A tryptophan on a helix, beside a proline-bearing loop and a beta strand, was the most distinctive residue of the site on this target, an anti-sigma factor from Actinomycetes (the sequence may be a single domain of it). The binder was a nanobody. Every structure and every verdict on binding here came from computation, and none from an experiment.

Target sequence: MAWTRQDQPQQAGTTEPRPDVELRLPAESVYAAVVRTTAAGLAARLDFTIDDIEDLRIAMSEATALVIPTADPGSDVFCRFTFGPGAGLLTVEIEAETTDEPTLDPNGFAWQVLDTLAQDASARSGDGRFAIRFTVRSQLAPQMSGPDR

Starting nanobody: EVQLVESGGGLVQPGGSLRLSCAASGFTISSYSMSWVRQAPGKGLEWIGRINSGGYLYYNPSLKSLVTISRDNSKNTLYLQMNSLRAEDTATYYCARSKWDIVGRIDFPLELLDYWGQGTTVTVSS

Folding the sequences together gives this model.
């Protein structure tokens, strides 16, 4: 016999803070460039170096290539940007509605590229949604290899 | 309708091995993330590991060398193989389901586990 966790009162669902910038786009590959251009513009505002922005563009390309094709026909993709915490951090989330929830291969090339270029890259699939979230850091941000790191 | 029934628990000597089974009914286990969780006497819940719907495995780093998770989709059954057992591994072992696959992070939020079995007790004692 299965045991179900008791329903409990919760404040507003899971912790979904409001993003600083959100784009809603048709789930079509032609719009990936809009998302990449927006990300680059936001990163330039955060004093990312040219090399950091190129890494971000590659990460955006891999993330959009993983998410956009999974979306249900005629649906939208949401891309969310959050600044911080702290200087020189940009967190990106790309989410699609998908009836046929994809199985992401963590050993696949696209995922490995994303995981190498970004911090805390993760994907979630369930409840009719698929999302990838990752964070990129400017090389000019406070040094990570200080006295104890 | 959804049922998870663990079995295979019992008394085992230190250094021994044990395989637990979790028979699922009312859903197809390959469509969900399946986890093992344990609770030692007087302690809180400890997540052991999971197999995502696509077959990818994540383990609690402190237990990774001691356990192996597998499933047999034709029998709709999840397994936990435990080796080199010690007294501290004495616990009630639960299998649990989630509709969420998470990739790239090891930890799994226990609040996302929507159905739990009744548990099977493992006692490691001389």
């Amino acid at each position: 016999m299965a045991w179900t966790r008791q329903d409990q009162p919760q404040q507003a669902g899971t912790t979904e803070p409001r993003p600083d910038v959100e784009l809603r786009l048709p789930a079509e590959s032609v719009y990936a460039a809009v998302v990449r251009t927006t990300a680059a513009g936001l990163a330039a505002r955060l004093d990312f170096t040219i090399d950091d922005i190129e890494d971000l563009r590659i990460a955006m390309s891999e993330a959009t290539a993983l998410v956009i094709p999974t979306a249900d026909p005629g649906s939208d993709v949401f891309c969310r940007f959050t600044f911080g915490p702290g200087a020189g951090l940009l967190t990106v989330e790309i989410e699609a509605e998908t009836t046929d929830e994809p199985t992401l291969d963590p050993n696949g090339f696209a995922w490995q590229v994303l995981d190498t270029l970004a911090q805390d890259a993760s994907a979630r699939s369930g409840d009719g949604r698929f999302a990838i979230r990752f964070t990129v850091r400017s090389q000019l941000a406070p040094q990570m290899s200080g006295p104890d790191r | 309708e959804v049922q998870l029934v663990e079995s295979g628990g019992g008394l085992v000597q230190p250094g021994g091995s044990l395989r637990l089974s979790c028979a699922a009914s009312g859903f197809t286990i390959s469509s969900y993330s399946m986890s093992w969780v344990r609770q030692a006497p007087g302690k809180g819940l400890e997540w052991i590991g999971r197999i995502n719907s696509g077959g990818y495995l994540y383990y609690n780093p402190s237990l990774k060398s001691l356990v192996t998770i597998s499933r047999d989709n034709s029998k709709n059954t999840l397994y936990l193989q435990m080796n080199s057992l010690r007294a501290e591994d004495t616990a009630t072992y639960y299998c649990a389901r989630s509709k969420w696959d998470i990739v790239g992070r090891i930890d799994f939020p226990l609040e996302l586990l929507d159905y739990w079995g009744q548990g099977t007790t493992v006692t490691v004692s001389s």

Residues were numbered sequentially along each chain, without an antibody numbering scheme. The starting model bound mainly through CDR3. Binder K99 formed a salt bridge with target D127, and binder W100 lay across target R124 through D127 and R129. The backbones of binder D101 and V103 hydrogen-bonded to those of target S125 and A123, while the V103 side chain sat against target L104, P106 and the tryptophan, W111. Binder R105 rested on target S122, Y56 of CDR2 on target P106, and framework W116 on target W3. This design was the first running best.

Step 1 changed K to A at position 99, in CDR3, and computed binding went down sharply. The lysine had paired with the carboxylate of target D127, and the alanine variant could not be placed reliably on the target. A methyl group offers neither charge nor reach, so the salt bridge probably helped to hold the starting loop in position.

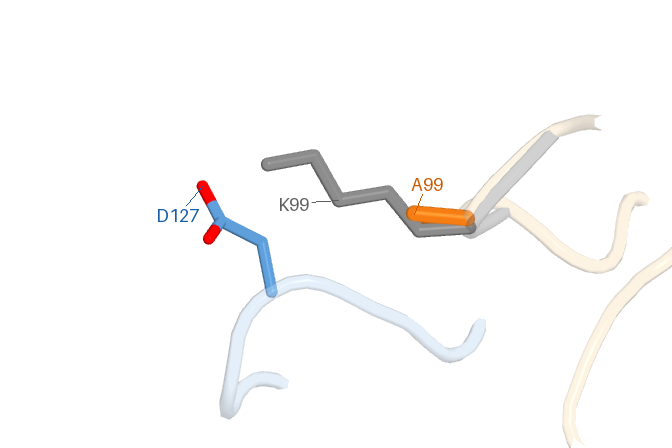
K to A at binder position 99, overlaid on the earlier pose, with the old side chain in gray, the new one in orange and target D127 in blue. Here and below, any dashes link polar atoms that lie close in one sampled model; a bond that most other predictions lack is treated as absent in the text.

Step 2 combined G to T at position 54, in CDR2, with G to W at position 104, in CDR3, and scored far below the running best. Binder G54 had grazed target T103, and binder G104 had lain just within reach of target W111, A121 and S122. No dependable pose emerged. An indole may have been too large for the space beside the target strand, although the threonine could also have contributed.

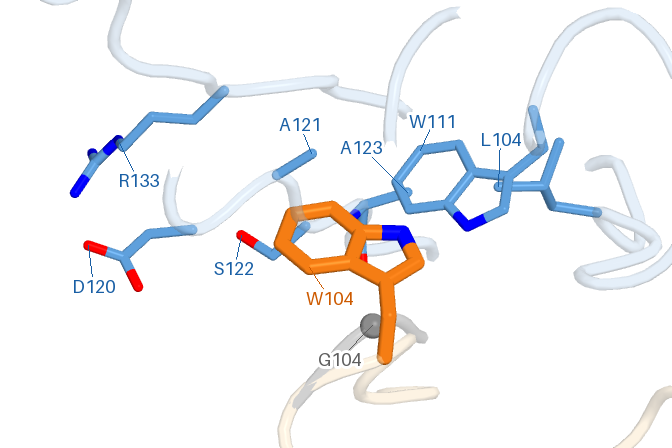
G to W at binder position 104, overlaid on the earlier pose, with target W111, A121, S122 and A123.

In step 3, Y to R at position 56, in CDR2, was predicted to be very harmful. The tyrosine had leaned on target P106, and with arginine the placement of the binder became uncertain. Aromatic rings stack well against proline, and a flexible, charged side chain was probably a poor substitute for that flat face.

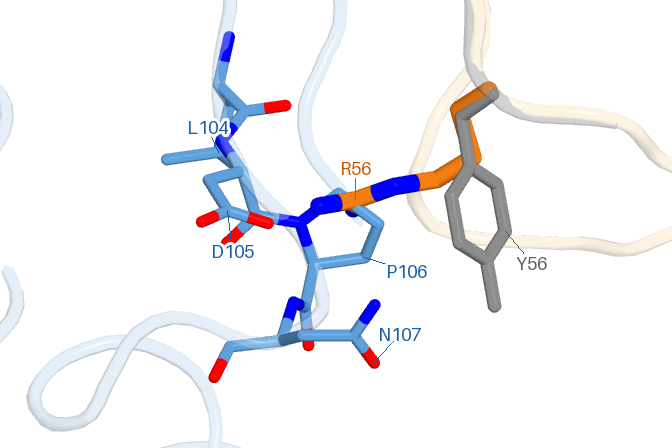
Y to R at binder position 56, overlaid on the earlier pose, with target L104 through N107.

Step 4 paired Y to V at position 56 with L to S at position 110, in CDR3, and computed binding fell steeply. Binder Y56 had covered target P106, whereas binder L110 had no lasting target contact, and the variant gave no trustworthy complex. Valine is hydrophobic but may have been too short to reach the proline. Losing the leucine could also have disturbed the fold of CDR3.

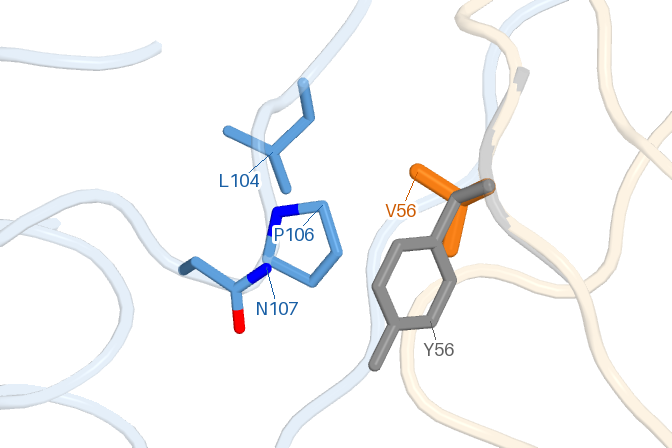
Y to V at binder position 56, overlaid on the earlier pose, with target L104, P106 and N107.

With K to N at position 99 and V to K at position 103, step 5 scored far below the running best. The mutations removed the charge facing target D127 and put a charge where valine had met target L104, P106 and W111. The pose was left unresolved. Either mutation could have sufficed, since alanine at 99 had already been costly and lysine is hard to bury among nonpolar groups.

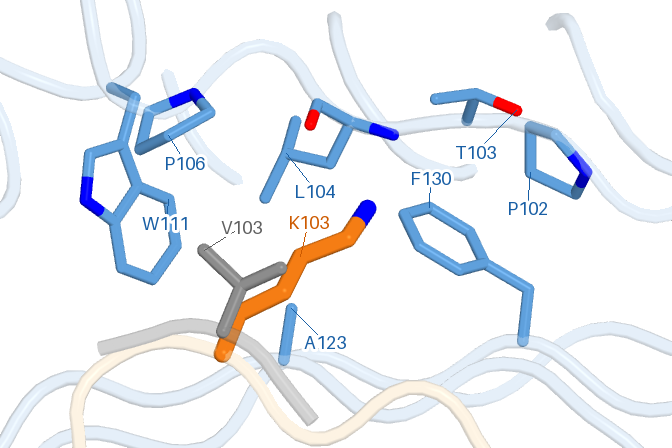
V to K at binder position 103, overlaid on the earlier pose, with target L104, P106, W111 and A123.

Step 6 made D to R at position 114, near the end of CDR3, and was predicted to be strongly harmful. The aspartate had only brushed target W3, yet the arginine variant had no reliable position on the target. So faint a contact did not explain the result. The charge reversal may have upset the base of the loop.

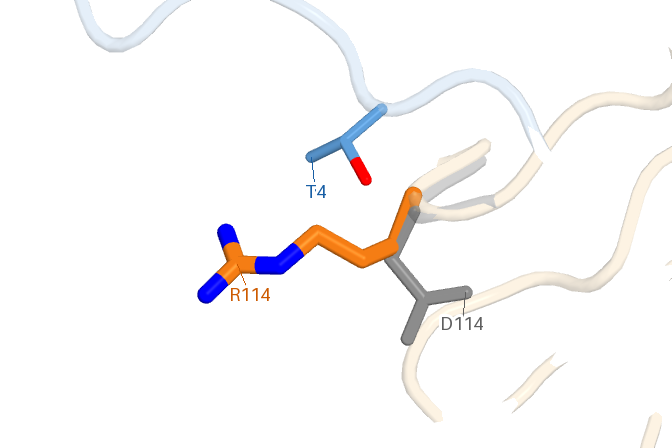
D to R at binder position 114, overlaid on the earlier pose, with target T4.

Step 7 changed S to Q at position 53, in CDR2, and computed binding went down. The serine had made marginal contact with target T103, and the glutamine model was too uncertain to interpret. A longer side chain might have crowded this edge of the interface, but the contacts did not establish that.

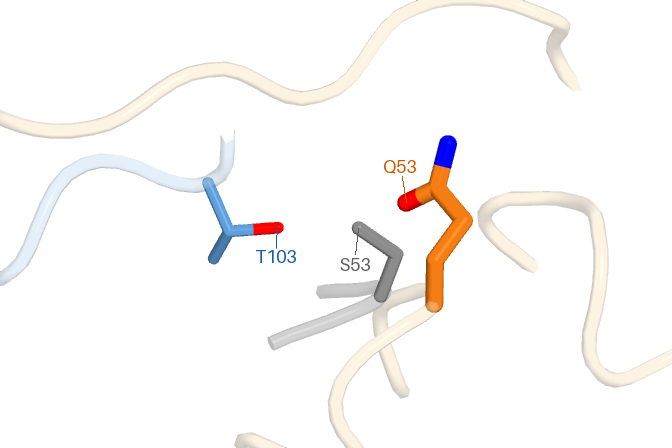
S to Q at binder position 53, with target T103.

In step 8, F to N at position 108, in CDR3, scored far above the running best. The phenylalanine had held no persistent target contact, and the asparagine only skimmed target T14, but the pose moved. Binder R105 exchanged its packing against target S122 for a backbone hydrogen bond with target A121, extending the pairing along the strand. Binder D107 and E111 also came near the like charges of target D120 and E16, respectively. The benefit was probably indirect, with a small polar residue letting the loop settle differently. N108 was carried forward.

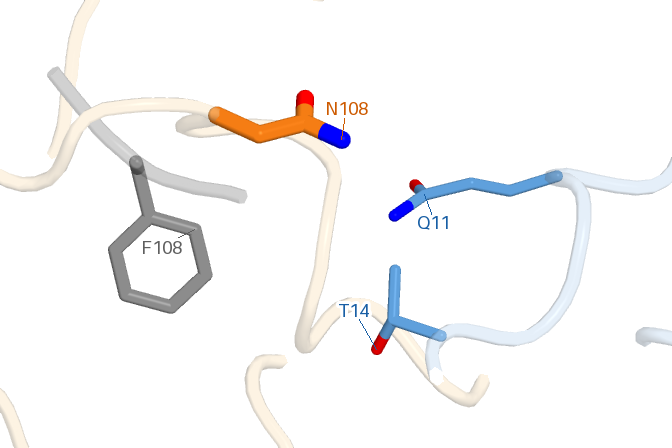
F to N at binder position 108, with the old binder overlaid on the new pose beside target Q11 and T14.

Step 9 brought D to A at position 107 and L to D at position 112, both in CDR3, and computed binding went up. The alanine made no regular target contact, but it removed the acid near target D120. The new aspartate formed a salt bridge with target R124, which the leucine had scarcely reached. As the pose adjusted, binder E111 also left the vicinity of target E16. Better charge matching was a plausible cause, though neither mutation was tested alone. Both entered the running best.

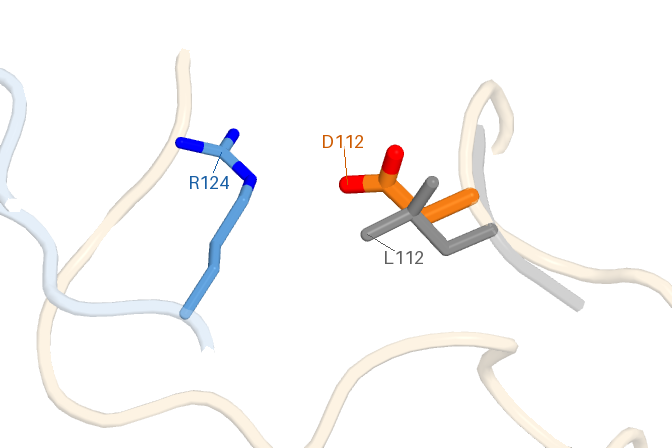
L to D at binder position 112, with target R124.

Step 10 joined Y to R at position 56 with R to K at position 105 and scored below the running best. Binder Y56 had by now been hydrogen-bonding to target D105 as well as resting on P106, and arginine kept only the proline contact. Binder K105 retained the backbone bond to target A121 and, along with binder P61, met target D148 in an altered pose. Given step 3, the loss of the tyrosine was the likelier cause.

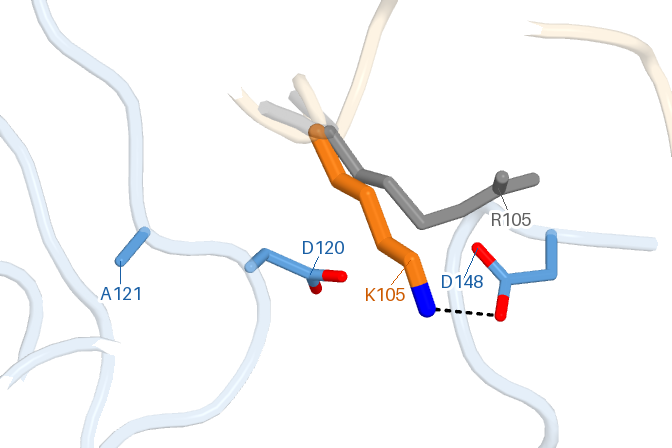
R to K at binder position 105, with the old binder overlaid on the new pose beside target D120, A121 and D148.

In step 11, D to G at position 101, in CDR3, was predicted to be very harmful. The backbone hydrogen bond with target S125 survived, and a change in pose brought binder W116 against target Q8. These contacts did not account for the drop. Glycine may have loosened a segment that needed to stay extended along the target strand.

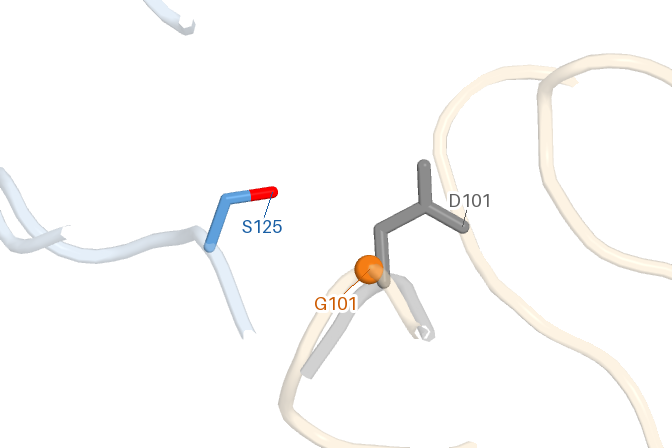
D to G at binder position 101, with the old binder overlaid on the new pose beside target S125.

Step 12 changed G to P at position 104, and computed binding dropped a long way. The glycine had lightly touched target W111, A121 and S122, between binder residues that hydrogen-bonded to the strand. With proline, no credible pose remained. Its ring restricts the backbone and may have ruled out the shape those neighbouring bonds required.

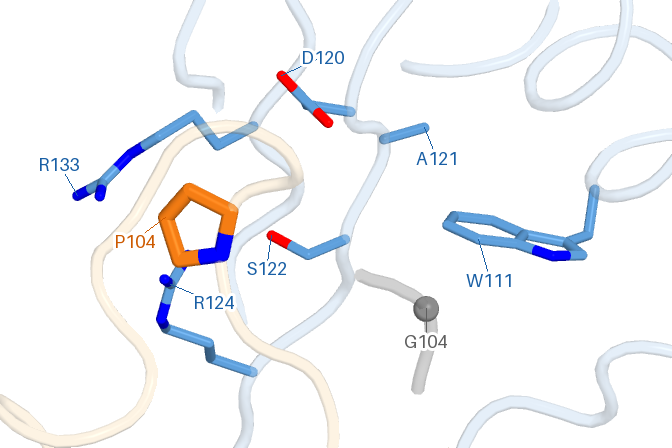
G to P at binder position 104, overlaid on the earlier pose, with target W111, A121 and S122.

Step 13 combined W to F at position 100 with R to K at position 105 and was predicted to be harmless, scoring about level with the running best. Phenylalanine still covered target R124 through D127, though it missed R129, and lysine preserved the backbone bond to target A121. Binder I106 settled against target R124 as the pose moved. A smaller aromatic and another long cation seemed adequate together, but neither was carried forward.

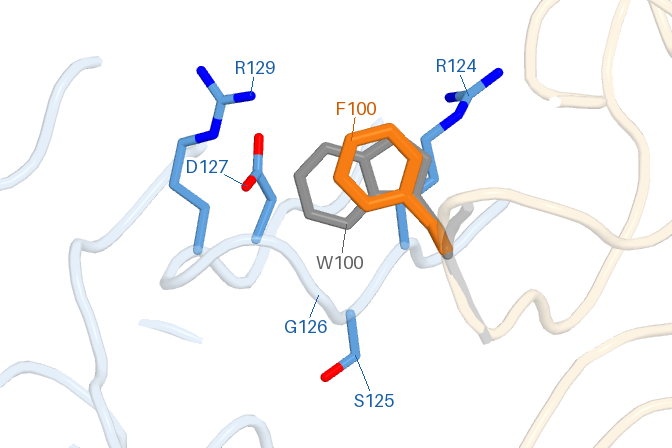
W to F at binder position 100, with the old binder overlaid on the new pose beside target R124 through D127 and R129.

With G to I at position 104 and R to W at position 105, step 14 scored far below the running best. The glycine had sat close to target W111, A121 and S122, and the arginine backbone had bonded to A121. The variant could not be positioned with confidence. Added bulk probably obstructed the approach to the strand, although the share of each mutation was unknown.

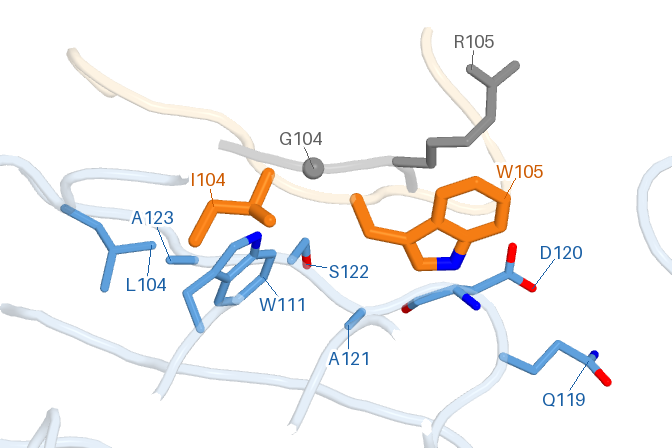
G to I at binder position 104 and R to W at position 105, overlaid on the earlier pose, with target W111 and Q119 through A123.

Step 15 made Y to W at position 58, in CDR2, and D to W at position 112, and the pair was predicted to be helpful. In the adjusted pose, binder W58 pressed against target P106, which the tyrosine had only grazed. Binder W112 gave up the salt bridge to target R124 and lay against both R124 and R133. An indole offers a broad face to proline rings and arginine side chains, which may have outweighed the lost charge pair. The gain could not be assigned to either tryptophan alone, and both joined the running best.

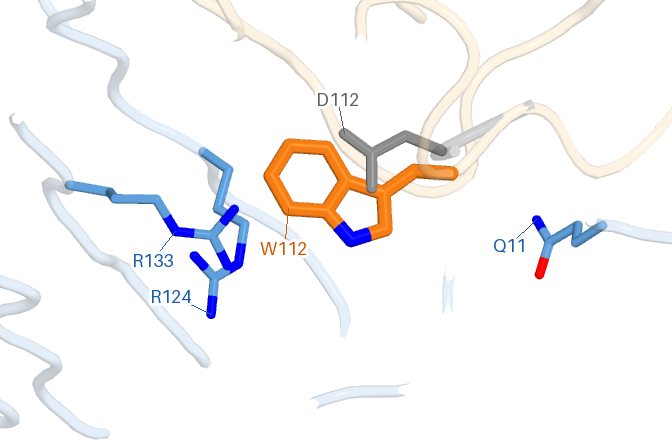
D to W at binder position 112, with the old binder overlaid on the new pose beside target Q11, R124 and R133.

Step 16 paired I to L at position 102 with G to Q at position 104, and computed binding went down heavily. Binder I102 had made only glancing contact with target A123, as had binder G104 with target W111, A121 and S122. No convincing complex was modelled. The leucine might have mattered, but the result matched every other replacement of this glycine.

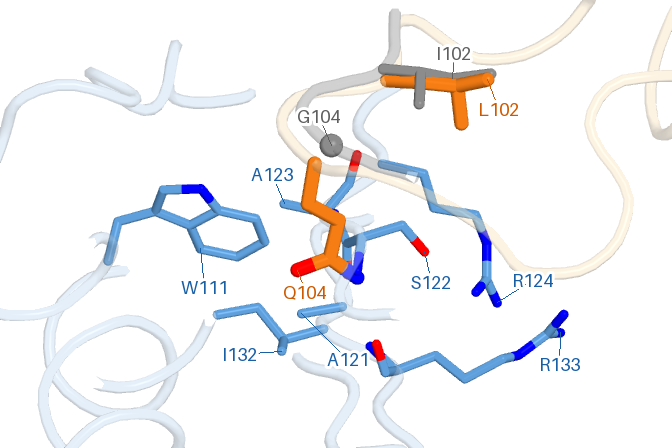
I to L at binder position 102 and G to Q at position 104, overlaid on the earlier pose, with target W111 and A121 through R124.

In step 17, W to Y at position 58 and V to F at position 103 together scored below the running best. The restored tyrosine lost hold of target P106. Phenylalanine kept the backbone bond to target A123 and the contact with target L104, but in the shifted pose it lacked the valine's contacts with P106 and W111. Thinner packing around the proline, from either mutation or both, was the likely cost.

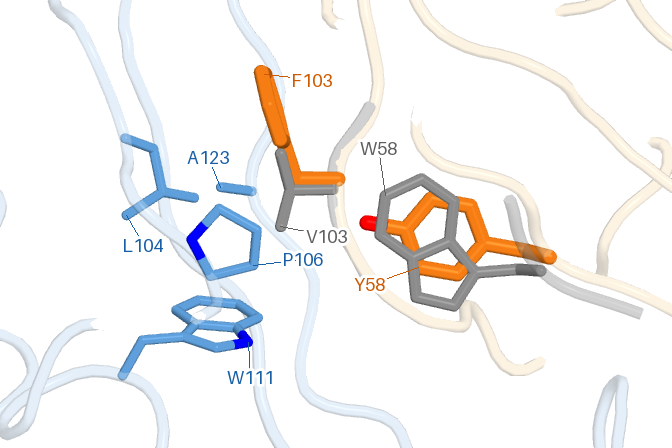
W to Y at binder position 58 and V to F at position 103, with target L104, P106, W111 and A123.

Step 18 combined V to F at position 103 with L to M at position 113, in CDR3, and was predicted to be harmful. Here phenylalanine retained all the valine's contacts, and methionine made a backbone bond to target A12 where leucine had had no stable partner. The binder moved, however, and while its I106 reached target S122, its W58 came away from target P106. The larger ring may have displaced the surrounding packing, which would also fit step 17, although it was never tested alone.

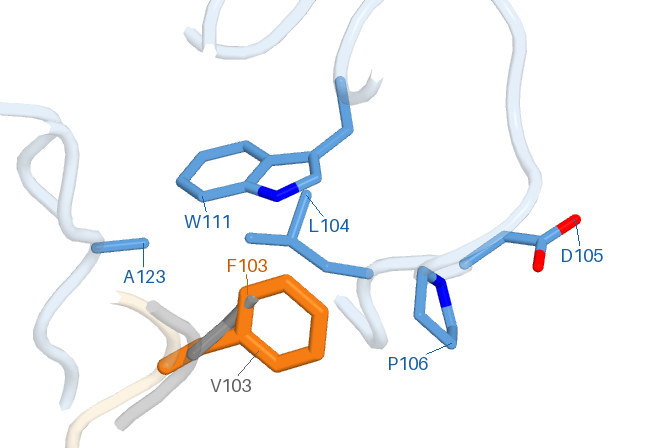
V to F at binder position 103, with target L104, P106, W111 and A123.

The best design overall came from step 15 and scored far above the start. It carried Y to W at position 58, D to A at position 107, F to N at position 108 and L to W at position 112.

Final nanobody: EVQLVESGGGLVQPGGSLRLSCAASGFTISSYSMSWVRQAPGKGLEWIGRINSGGYLWYNPSLKSLVTISRDNSKNTLYLQMNSLRAEDTATYYCARSKWDIVGRIANPLEWLDYWGQGTTVTVSS

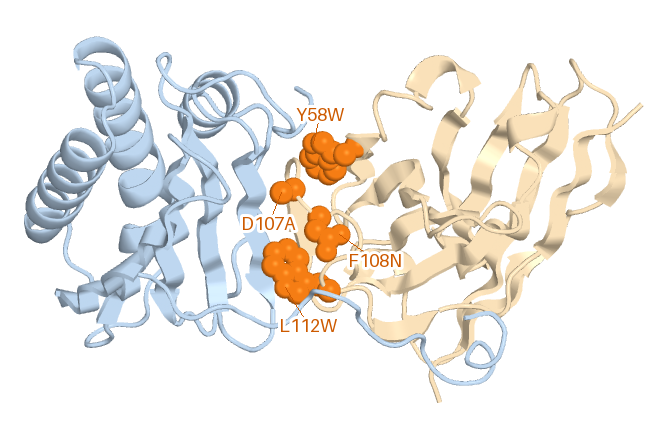
The whole final complex, with the target in pale blue, the binder in pale orange and the side chains that differ from the start as orange spheres.

The final interface was modelled with confidence. Binder D101, V103 and R105 paired through their backbones with target S125, A123 and A121. Binder R105 also formed a salt bridge with target D115 and hydrogen-bonded to its backbone. Binder E111 paired with the charge of target R133, and framework Y94 lay against target R5 and hydrogen-bonded to it.

Taken together, the predictions favored a CDR3 running along the target strand, with aspartate over glycine at binder position 101, a compact hydrophobic valine at 103, glycine at 104 and a long cation at 105. Around it they favored aromatic faces: at 56 and 58 against target P106, at 100 over target R124 through D127, and at 112 against target R124 and R133. Asparagine was strongly preferred to phenylalanine at 108, while support for alanine at 107 and for tryptophan at 58 and 112 came only from paired mutations. In the starting pose, the predictions also favored keeping binder S53, K99 and D114. They weighed against any replacement tried for binder G104, bulk or charge at 103, loss of the ring at 56, and an acid facing target D120.